The target is a DUF3108 domain-containing protein from Paraflavitalea.

Target sequence: MILLTTHIARCQTVFKAGDPSIRYDLIKPGVTLYKIATTDSSGRIMSEFTCRHTVSVNSAKGWLILTQQYQLPDGRSLLDSTIAQISSLAPVRMRMVTTPHFMNMNLDFRAAEVHAVADKGGKKTDTLHKMEEGYFDSNLLDYVFGLLPYKKGFRVTLNTYTFERNGMDPWQVEYVGEDILNSTWGKVTFCYVVKTGNGNLAPDGMTWIEKSTGQVIKRVIPMGKMYYVITKV

Starting minibinder sequence: MKFKLKFKLNDDQKEEMIKFLGKLFEKLENNEDFEEEEYEYIEEKGFDLEILANQMLYFISLVMSKSKRPISDELIEEFMIFFGIN

All structures and outcomes here come from comparing computed predictions, and none is measured.

## Variant 1: position 28

Leu28, in the binder's first helix, only grazes target Met226. Does p.Leu28Asp compromise predicted binding relative to the starting design, the first parent?

Result: Yes, severely, so the parent stays. The variant cannot be placed reliably on the target. So slight a contact hardly explains the loss; a charge here may disturb the binder's own hydrophobic packing.

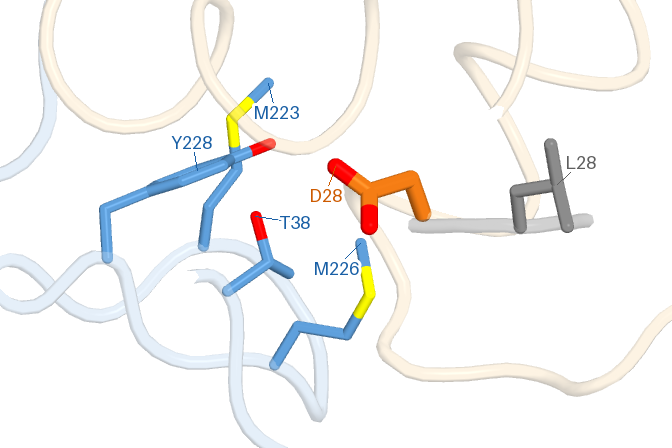
The p.Leu28Asp variant is laid onto the parent's pose, with the old side chain gray, the new one orange, and target Thr38, Met223, Met226 and Tyr228 blue. Only one of the repeated predictions is pictured each time, with dashes for its possible hydrogen bonds; the text counts only contacts that most of the models share.

## Variant 2: position 62

Binder Leu62, in helix 3, rests against target Tyr70. Is p.Leu62Thr harmful or helpful?

Result: Very harmful, according to the prediction, and it is dropped. No dependable binding arrangement emerges. Threonine is shorter, more polar and less suited to a helix, so it probably supports the aromatic ring poorly.

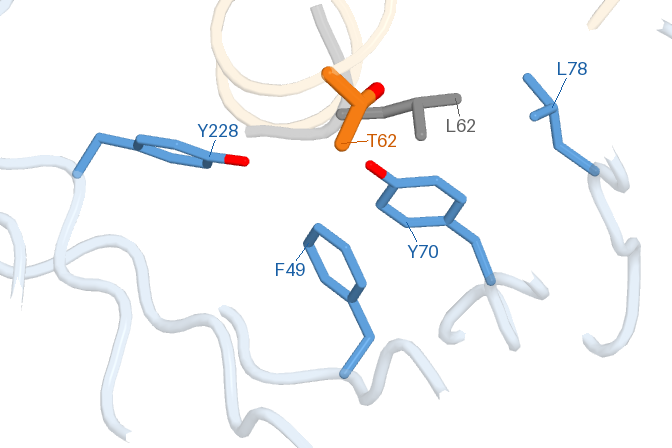
The p.Leu62Thr replacement is shown with target Phe49, Tyr70, Leu78 and Tyr228.

## Variant 3: position 61

Binder Ser61, in helix 3, hydrogen-bonds to target Thr38 and sits against target Phe49 and Tyr228. Could p.Ser61Leu give the binder a tighter hold?

Result: No, the predicted hold is far looser, and serine stays. The binder's placement becomes uncertain. Leucine usually suits aromatic neighbours, so the likely problem is lack of room.

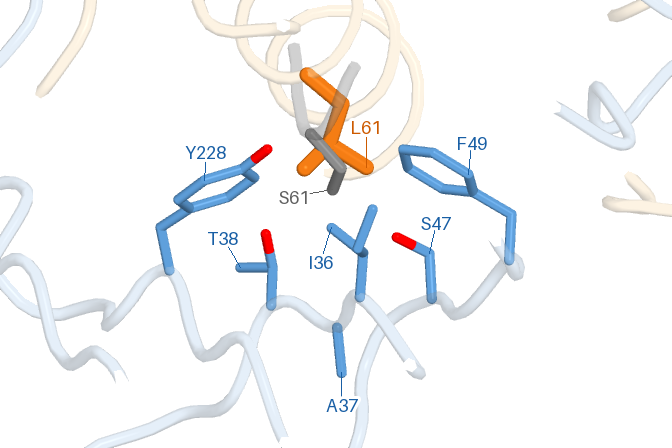
The p.Ser61Leu replacement appears among target Ile36, Thr38, Phe49 and Tyr228.

## Variant 4: positions 29 and 71

Binder Glu29, in helix 1, touches target Met223 and shares a backbone hydrogen bond with target Lys225. Ile71, in a binder loop, brushes the same methionine. Do p.Glu29Ser and p.Ile71Asp render the binder less effective at binding?

Result: Yes, less effective in the model, and neither is kept. With no trustworthy complex to inspect, the cause is unclear. Placing a charge near methionine may be costly, but the two replacements are not separated.

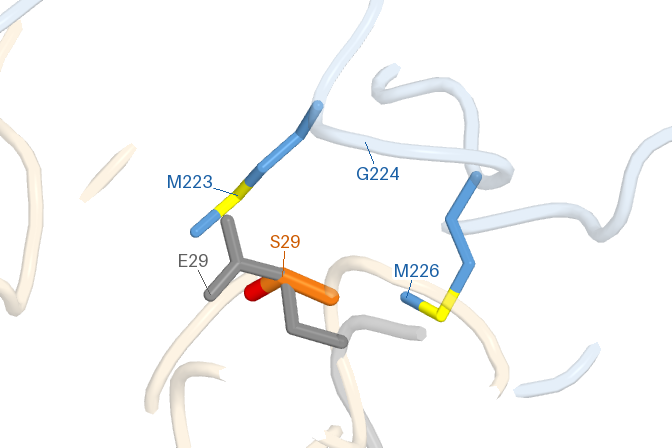
The p.Glu29Ser replacement is drawn beside target Met223, Gly224 and Met226.

## Variant 5: positions 57, 66, 69 and 78

In binder helix 3, Leu57 contacts target Met46 and Met226, while Lys66 lies along target Tyr70 and Leu78, forms a salt bridge with target Asp80 and hydrogen-bonds to target Asn139. Binder Arg69, in the loop, and Glu78, in helix 4, form salt bridges with target Glu164 and Lys120 respectively. Is the variant with p.Leu57Arg, p.Lys66Tyr, p.Arg69Ala and p.Glu78Asp a poorer binder than the parent?

Result: Yes, it is predicted to be far poorer, lacks a reliable pose and is discarded. Removing two positive partners of target acids and putting a charge against methionines could each hurt, but no single replacement can be blamed.

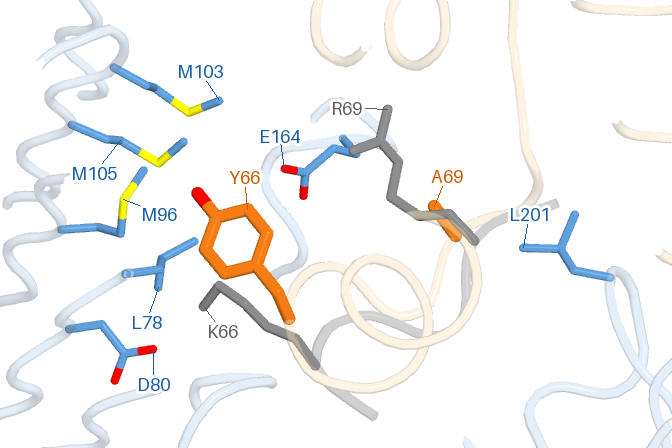
The p.Lys66Tyr and p.Arg69Ala replacements are shown with target residues including Leu78, Asp80 and Glu164.

## Variant 6: positions 30 and 78

Binder Asn30, in helix 1, skims target Gly224 and Lys225. Binder Glu78 pairs with target Lys120 but also lies near the negative charge of target Glu164. Do p.Asn30Gln and p.Glu78Asp compromise binding relative to the parent?

Result: No, they are a predicted improvement, and both carry forward. Binder Gln30 remains peripheral. Binder Asp78 keeps the salt bridge, gains contact with target Met103 and is no longer close to target Glu164. The shorter acid may ease repulsion, though its contribution is not isolated.

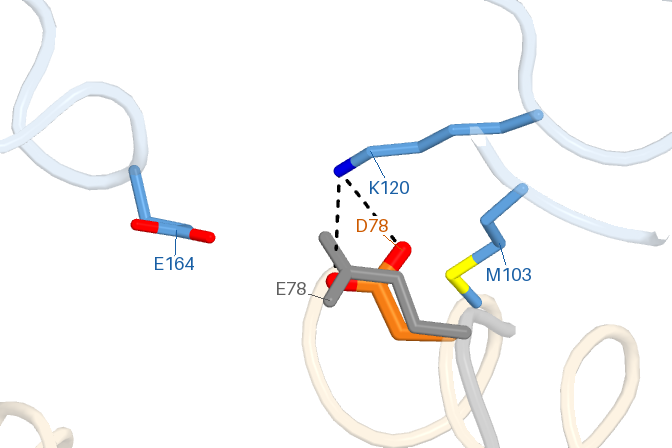
The p.Glu78Asp replacement appears with target Met103, Lys120 and Glu164.

## Variant 7: positions 29, 78, 82 and 83

Binder Glu29 meets the target stretch from Met223 to Lys225, and binder Asp78 meets target Met103 and Lys120. In binder helix 4, Phe82 and Phe83 both lean on target Leu72 and Arg76, with the former also reaching target Thr98. Is combining p.Glu29Met, p.Asp78Glu, p.Phe82Tyr and p.Phe83Lys harmful or helpful?

Result: Strongly harmful to predicted binding, apparently, so the parent stands. The model finds no convincing placement. Making the phenylalanine pair more polar may spoil its packing, although the other replacements could contribute.

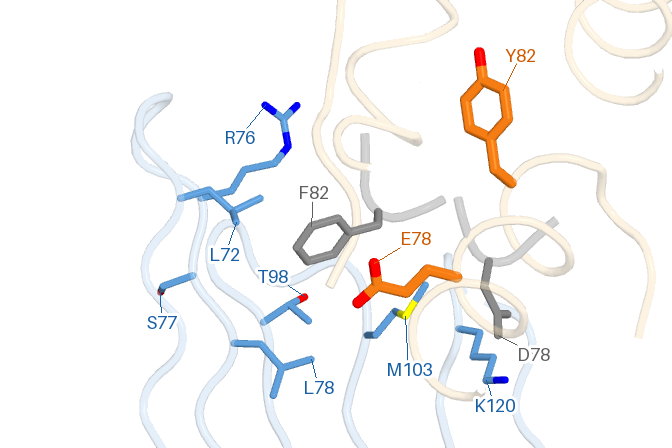
The p.Phe82Tyr and p.Asp78Glu replacements are laid onto the parent's pose near target Leu72, Arg76, Thr98, Met103 and Lys120.

## Variant 8: position 67

Ser67, in the binder loop just after helix 3, makes only glancing contact with target Thr162 and Trp171. Could p.Ser67Gly tighten the binder's hold?

Result: Yes, the predicted hold is much tighter, and this variant becomes the parent. The glycine itself merely brushes target Trp171 and Asn198, but binder Ser65, Ile81 and Phe82 gain contacts with target Tyr70, Gly121 and Met103 respectively. Glycine permits backbone angles that other residues resist, which may ease the turn and let the neighbouring helices settle.

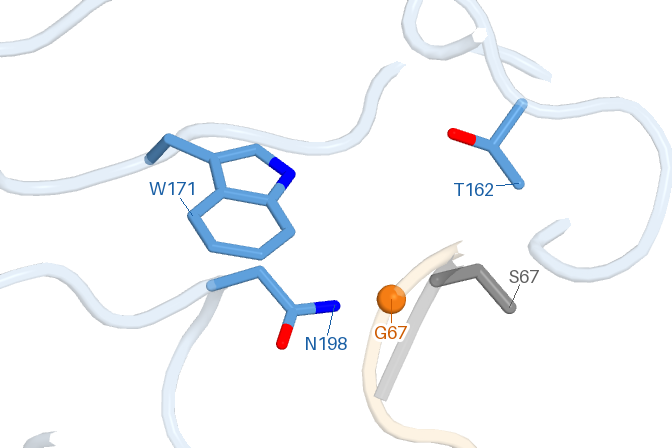
The p.Ser67Gly replacement is shown near target Thr162, Trp171 and Asn198.

## Variant 9: positions 29 and 68

Binder Glu29 still contacts target Met223 and Lys225, and Lys68, in the binder loop, makes a backbone hydrogen bond to target Asn198. Do p.Glu29Gln and p.Lys68Glu render the binder less effective?

Result: Yes, far less effective in the prediction, and both are dropped. Yet binder Glu68 gains a salt bridge with target Arg219 and packing against target Trp171, Leu201 and Ile221. Meanwhile binder Gln29, Tyr58, Lys66 and Asp78 lose contact with target Met223, Ser47, Leu78 and Met103 respectively. These mixed changes do not explain so large a loss.

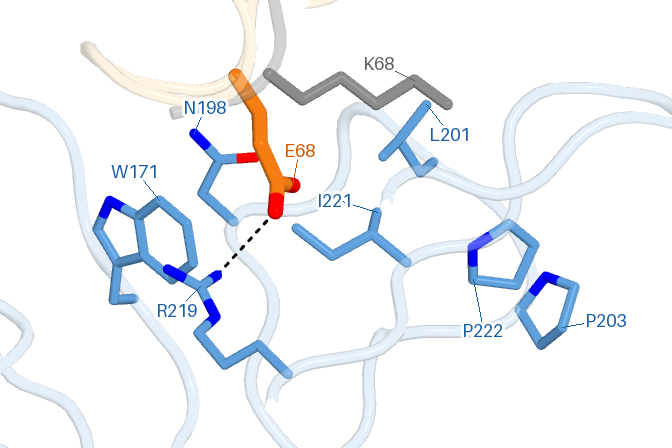
The p.Lys68Glu replacement appears among target Trp171, Asn198, Leu201, Arg219 and Ile221.

## Variant 10: positions 57 and 82

Binder Leu57 lies against target Met46, Ser47 and Met226, while binder Phe82 nestles among target Leu72, Arg76, Leu78, Thr98 and Met103. Is the variant with p.Leu57Ala and p.Phe82Lys a poorer binder than the parent?

Result: Yes, it is predicted to be much poorer and is set aside. Its position on the target is unresolved. Two largely hydrophobic patches probably suffer, one from lost bulk and one from added charge, in unknown proportions.

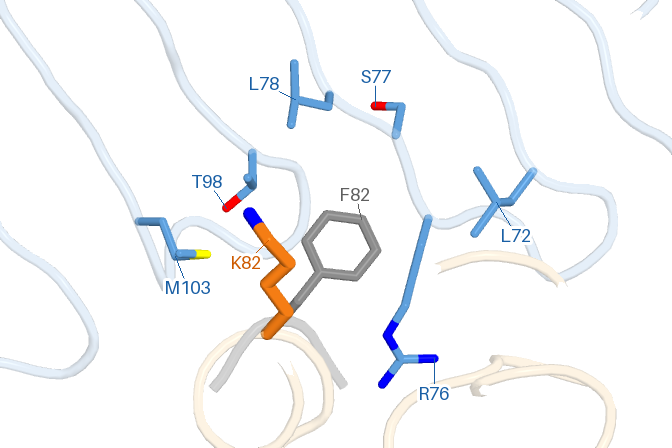
The p.Phe82Lys replacement is laid onto the parent's pose among target Leu72, Arg76, Leu78, Thr98 and Met103.

## Variant 11: position 69

Arg69, in the binder loop, rests against target Glu164. Does p.Arg69Leu compromise binding relative to the parent?

Result: Yes, it compromises predicted binding, so arginine stays. The leucine instead meets target Arg165, Leu201 and Ala202, while binder Ile60, Lys66 and Phe82 lose packing against target Met223, Leu78 and Arg76 respectively. A positive side chain beside the target's glutamate may help position the loop.

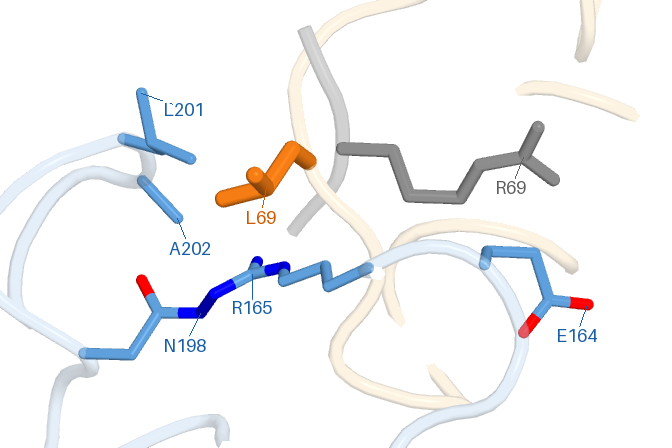
The p.Arg69Leu replacement is drawn with target Glu164, Arg165, Leu201 and Ala202.

## Variant 12: positions 55, 60, 61 and 83

In binder helix 3, Gln55 grazes target Arg76, Ile60 touches target Met223, and Ser61 bonds to target Thr38 beside target Phe49 and Tyr228. Binder Phe83 contacts target Leu72 and Arg76. Is combining p.Gln55Arg, p.Ile60Met, p.Ser61Ala and p.Phe83Tyr harmful or helpful?

Result: Helpful, the prediction suggests, and all four enter the parent. Target Asp74 gains a hydrogen bond from binder Tyr83 and a salt bridge from binder Arg55, although that arginine sits near the like charge of target Arg76. Binder Met60 reaches target Tyr228, and binder Ala61 keeps both aromatic contacts without the hydrogen bond.

Engaging the aspartate plausibly helps, but credit cannot be divided. Set against the leucine result, alanine suggests that small size matters more than a hydroxyl at position 61.

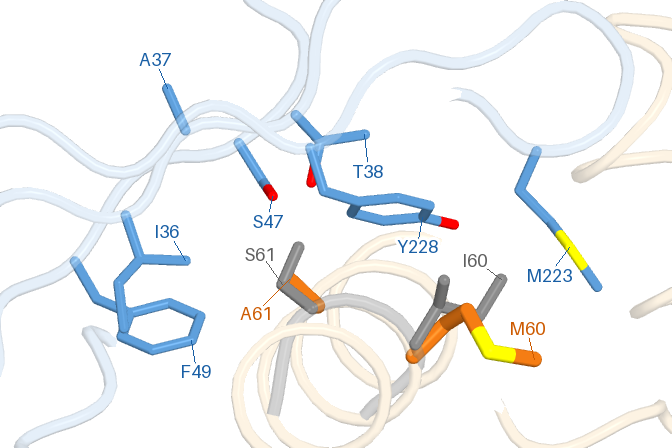
The p.Ser61Ala and p.Ile60Met replacements appear with target Thr38, Phe49, Met223 and Tyr228.

## Variant 13: position 58

Binder Tyr58, in helix 3, covers target Ser47, Leu72, Pro73 and Asp74. Could p.Tyr58Trp give the binder a tighter hold?

Result: No, the modelled hold stays similar, and tyrosine is retained. Tryptophan exchanges target Ser47 for Phe49, while binder Tyr83 loses its contacts with target Asp74. The larger ring seems to fit, with gains and losses perhaps cancelling.

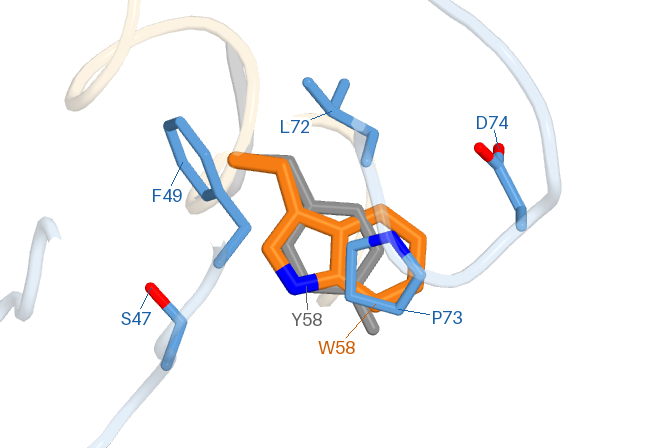
The p.Tyr58Trp replacement is shown against target Ser47, Phe49, Leu72, Pro73 and Asp74.

## Variant 14: positions 51 and 58

Binder Ile51, in helix 3, has no consistent contact with the target, and binder Tyr58 again starts against target Ser47 and Leu72 through Asp74. Do p.Ile51Val and p.Tyr58Trp render the binder less effective?

Result: No, it is predicted to be about equally effective, and the parent is unchanged. Valine likewise finds no steady partner, and tryptophan repeats its exchange of contacts. Trimming position 51 therefore seems to matter little.

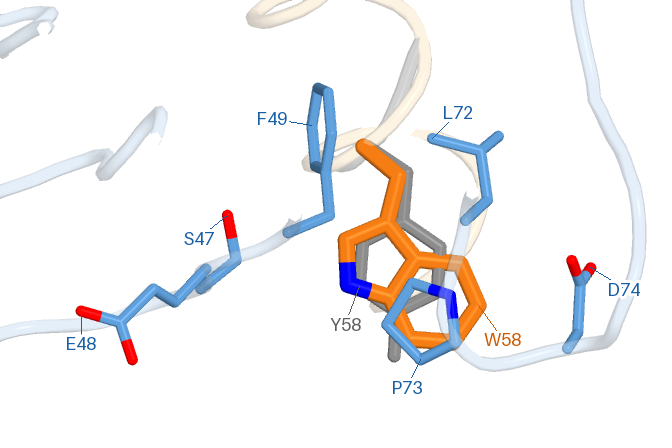
The p.Tyr58Trp replacement in this variant appears with target Ser47, Glu48, Phe49, Leu72, Pro73 and Asp74.

## Variant 15: position 81

Binder Ile81, in helix 4, touches target Phe102, Met103 and Lys120. Is the p.Ile81Met variant a poorer binder than the parent?

Result: No, it is a roughly equivalent binder in the model, and isoleucine stays. Methionine loses target Phe102 but keeps the other two contacts, so another hydrophobic side chain of similar size apparently suffices.

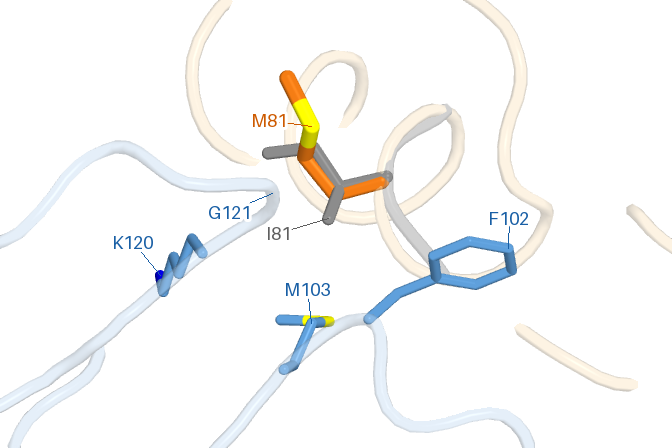
The p.Ile81Met replacement is drawn beside target Phe102, Met103, Lys120 and Gly121.

## Variant 16: position 29

Binder Glu29 touches target Met223 and Gly224, and its backbone bonds to that of target Lys225. Does p.Glu29Ala compromise binding relative to the parent?

Result: No, predicted binding about matches that of the parent, which is retained. Alanine gives up the packing but preserves the hydrogen bond, suggesting that the glutamate side chain is dispensable.

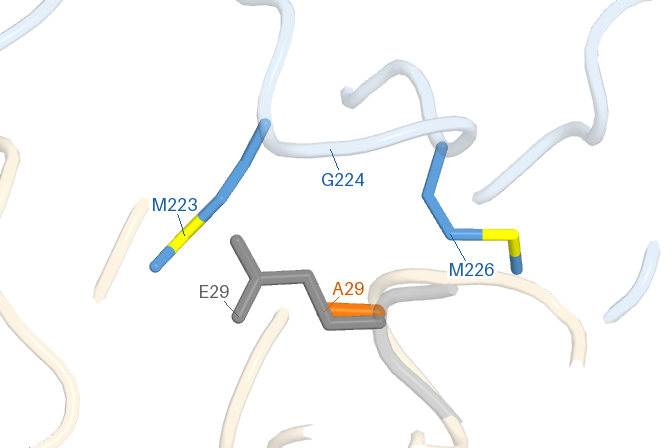
The p.Glu29Ala replacement is shown near target Met223, Gly224 and Met226.

## Which design comes out best?

Variant 12 does, with predicted binding far better than at the start. It carries p.Asn30Gln, p.Gln55Arg, p.Ile60Met, p.Ser61Ala, p.Ser67Gly, p.Glu78Asp and p.Phe83Tyr.

Final sequence: MKFKLKFKLNDDQKEEMIKFLGKLFEKLEQNEDFEEEEYEYIEEKGFDLEILANRMLYFMALVMSKGKRPISDELIEDFMIFYGIN

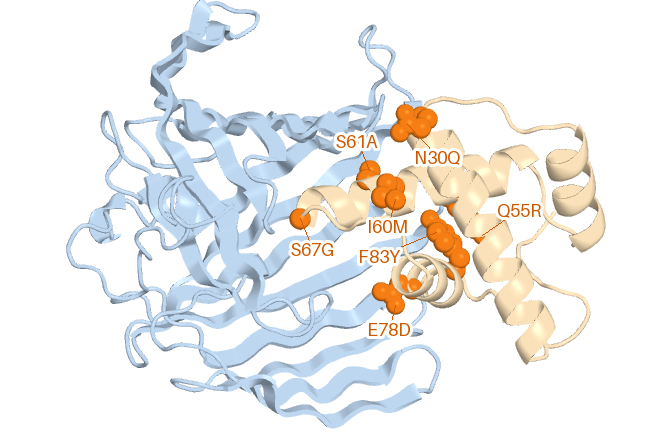
The final complex shows the target in pale blue and the binder in pale orange, with side chains that differ from the start as orange spheres.

## What does this target want from a binder?

The predictions favor a largely hydrophobic face on binder helix 3, laid against the target's strands: leucine at 57 and 62, tyrosine or tryptophan at 58, and a small residue at 61. In the best design, binder Met60 and Met64 flank target Tyr228, and binder Lys66 pairs with target Asp80. In the following binder loop, the predictions favor glycine at 67, the clearest single gain, with Lys68 and Arg69 retained.

On binder helix 4, they favor a short acid at 78 for target Lys120, isoleucine or methionine at 81, and phenylalanine at 82. Binder Tyr83 and Arg55 supply partners for target Asp74. The preferences at binder positions 55, 57, 60, 68, 78, 82 and 83 rest on combined replacements and are less certain.

The predictions argue against aspartate at binder position 28, bulk at 61, a small polar residue at 62 and leucine at 69. More tentatively, they disfavor new charges on the hydrophobic contacts at 57, 82 and 83, and glutamate at 68 despite its modelled salt bridge.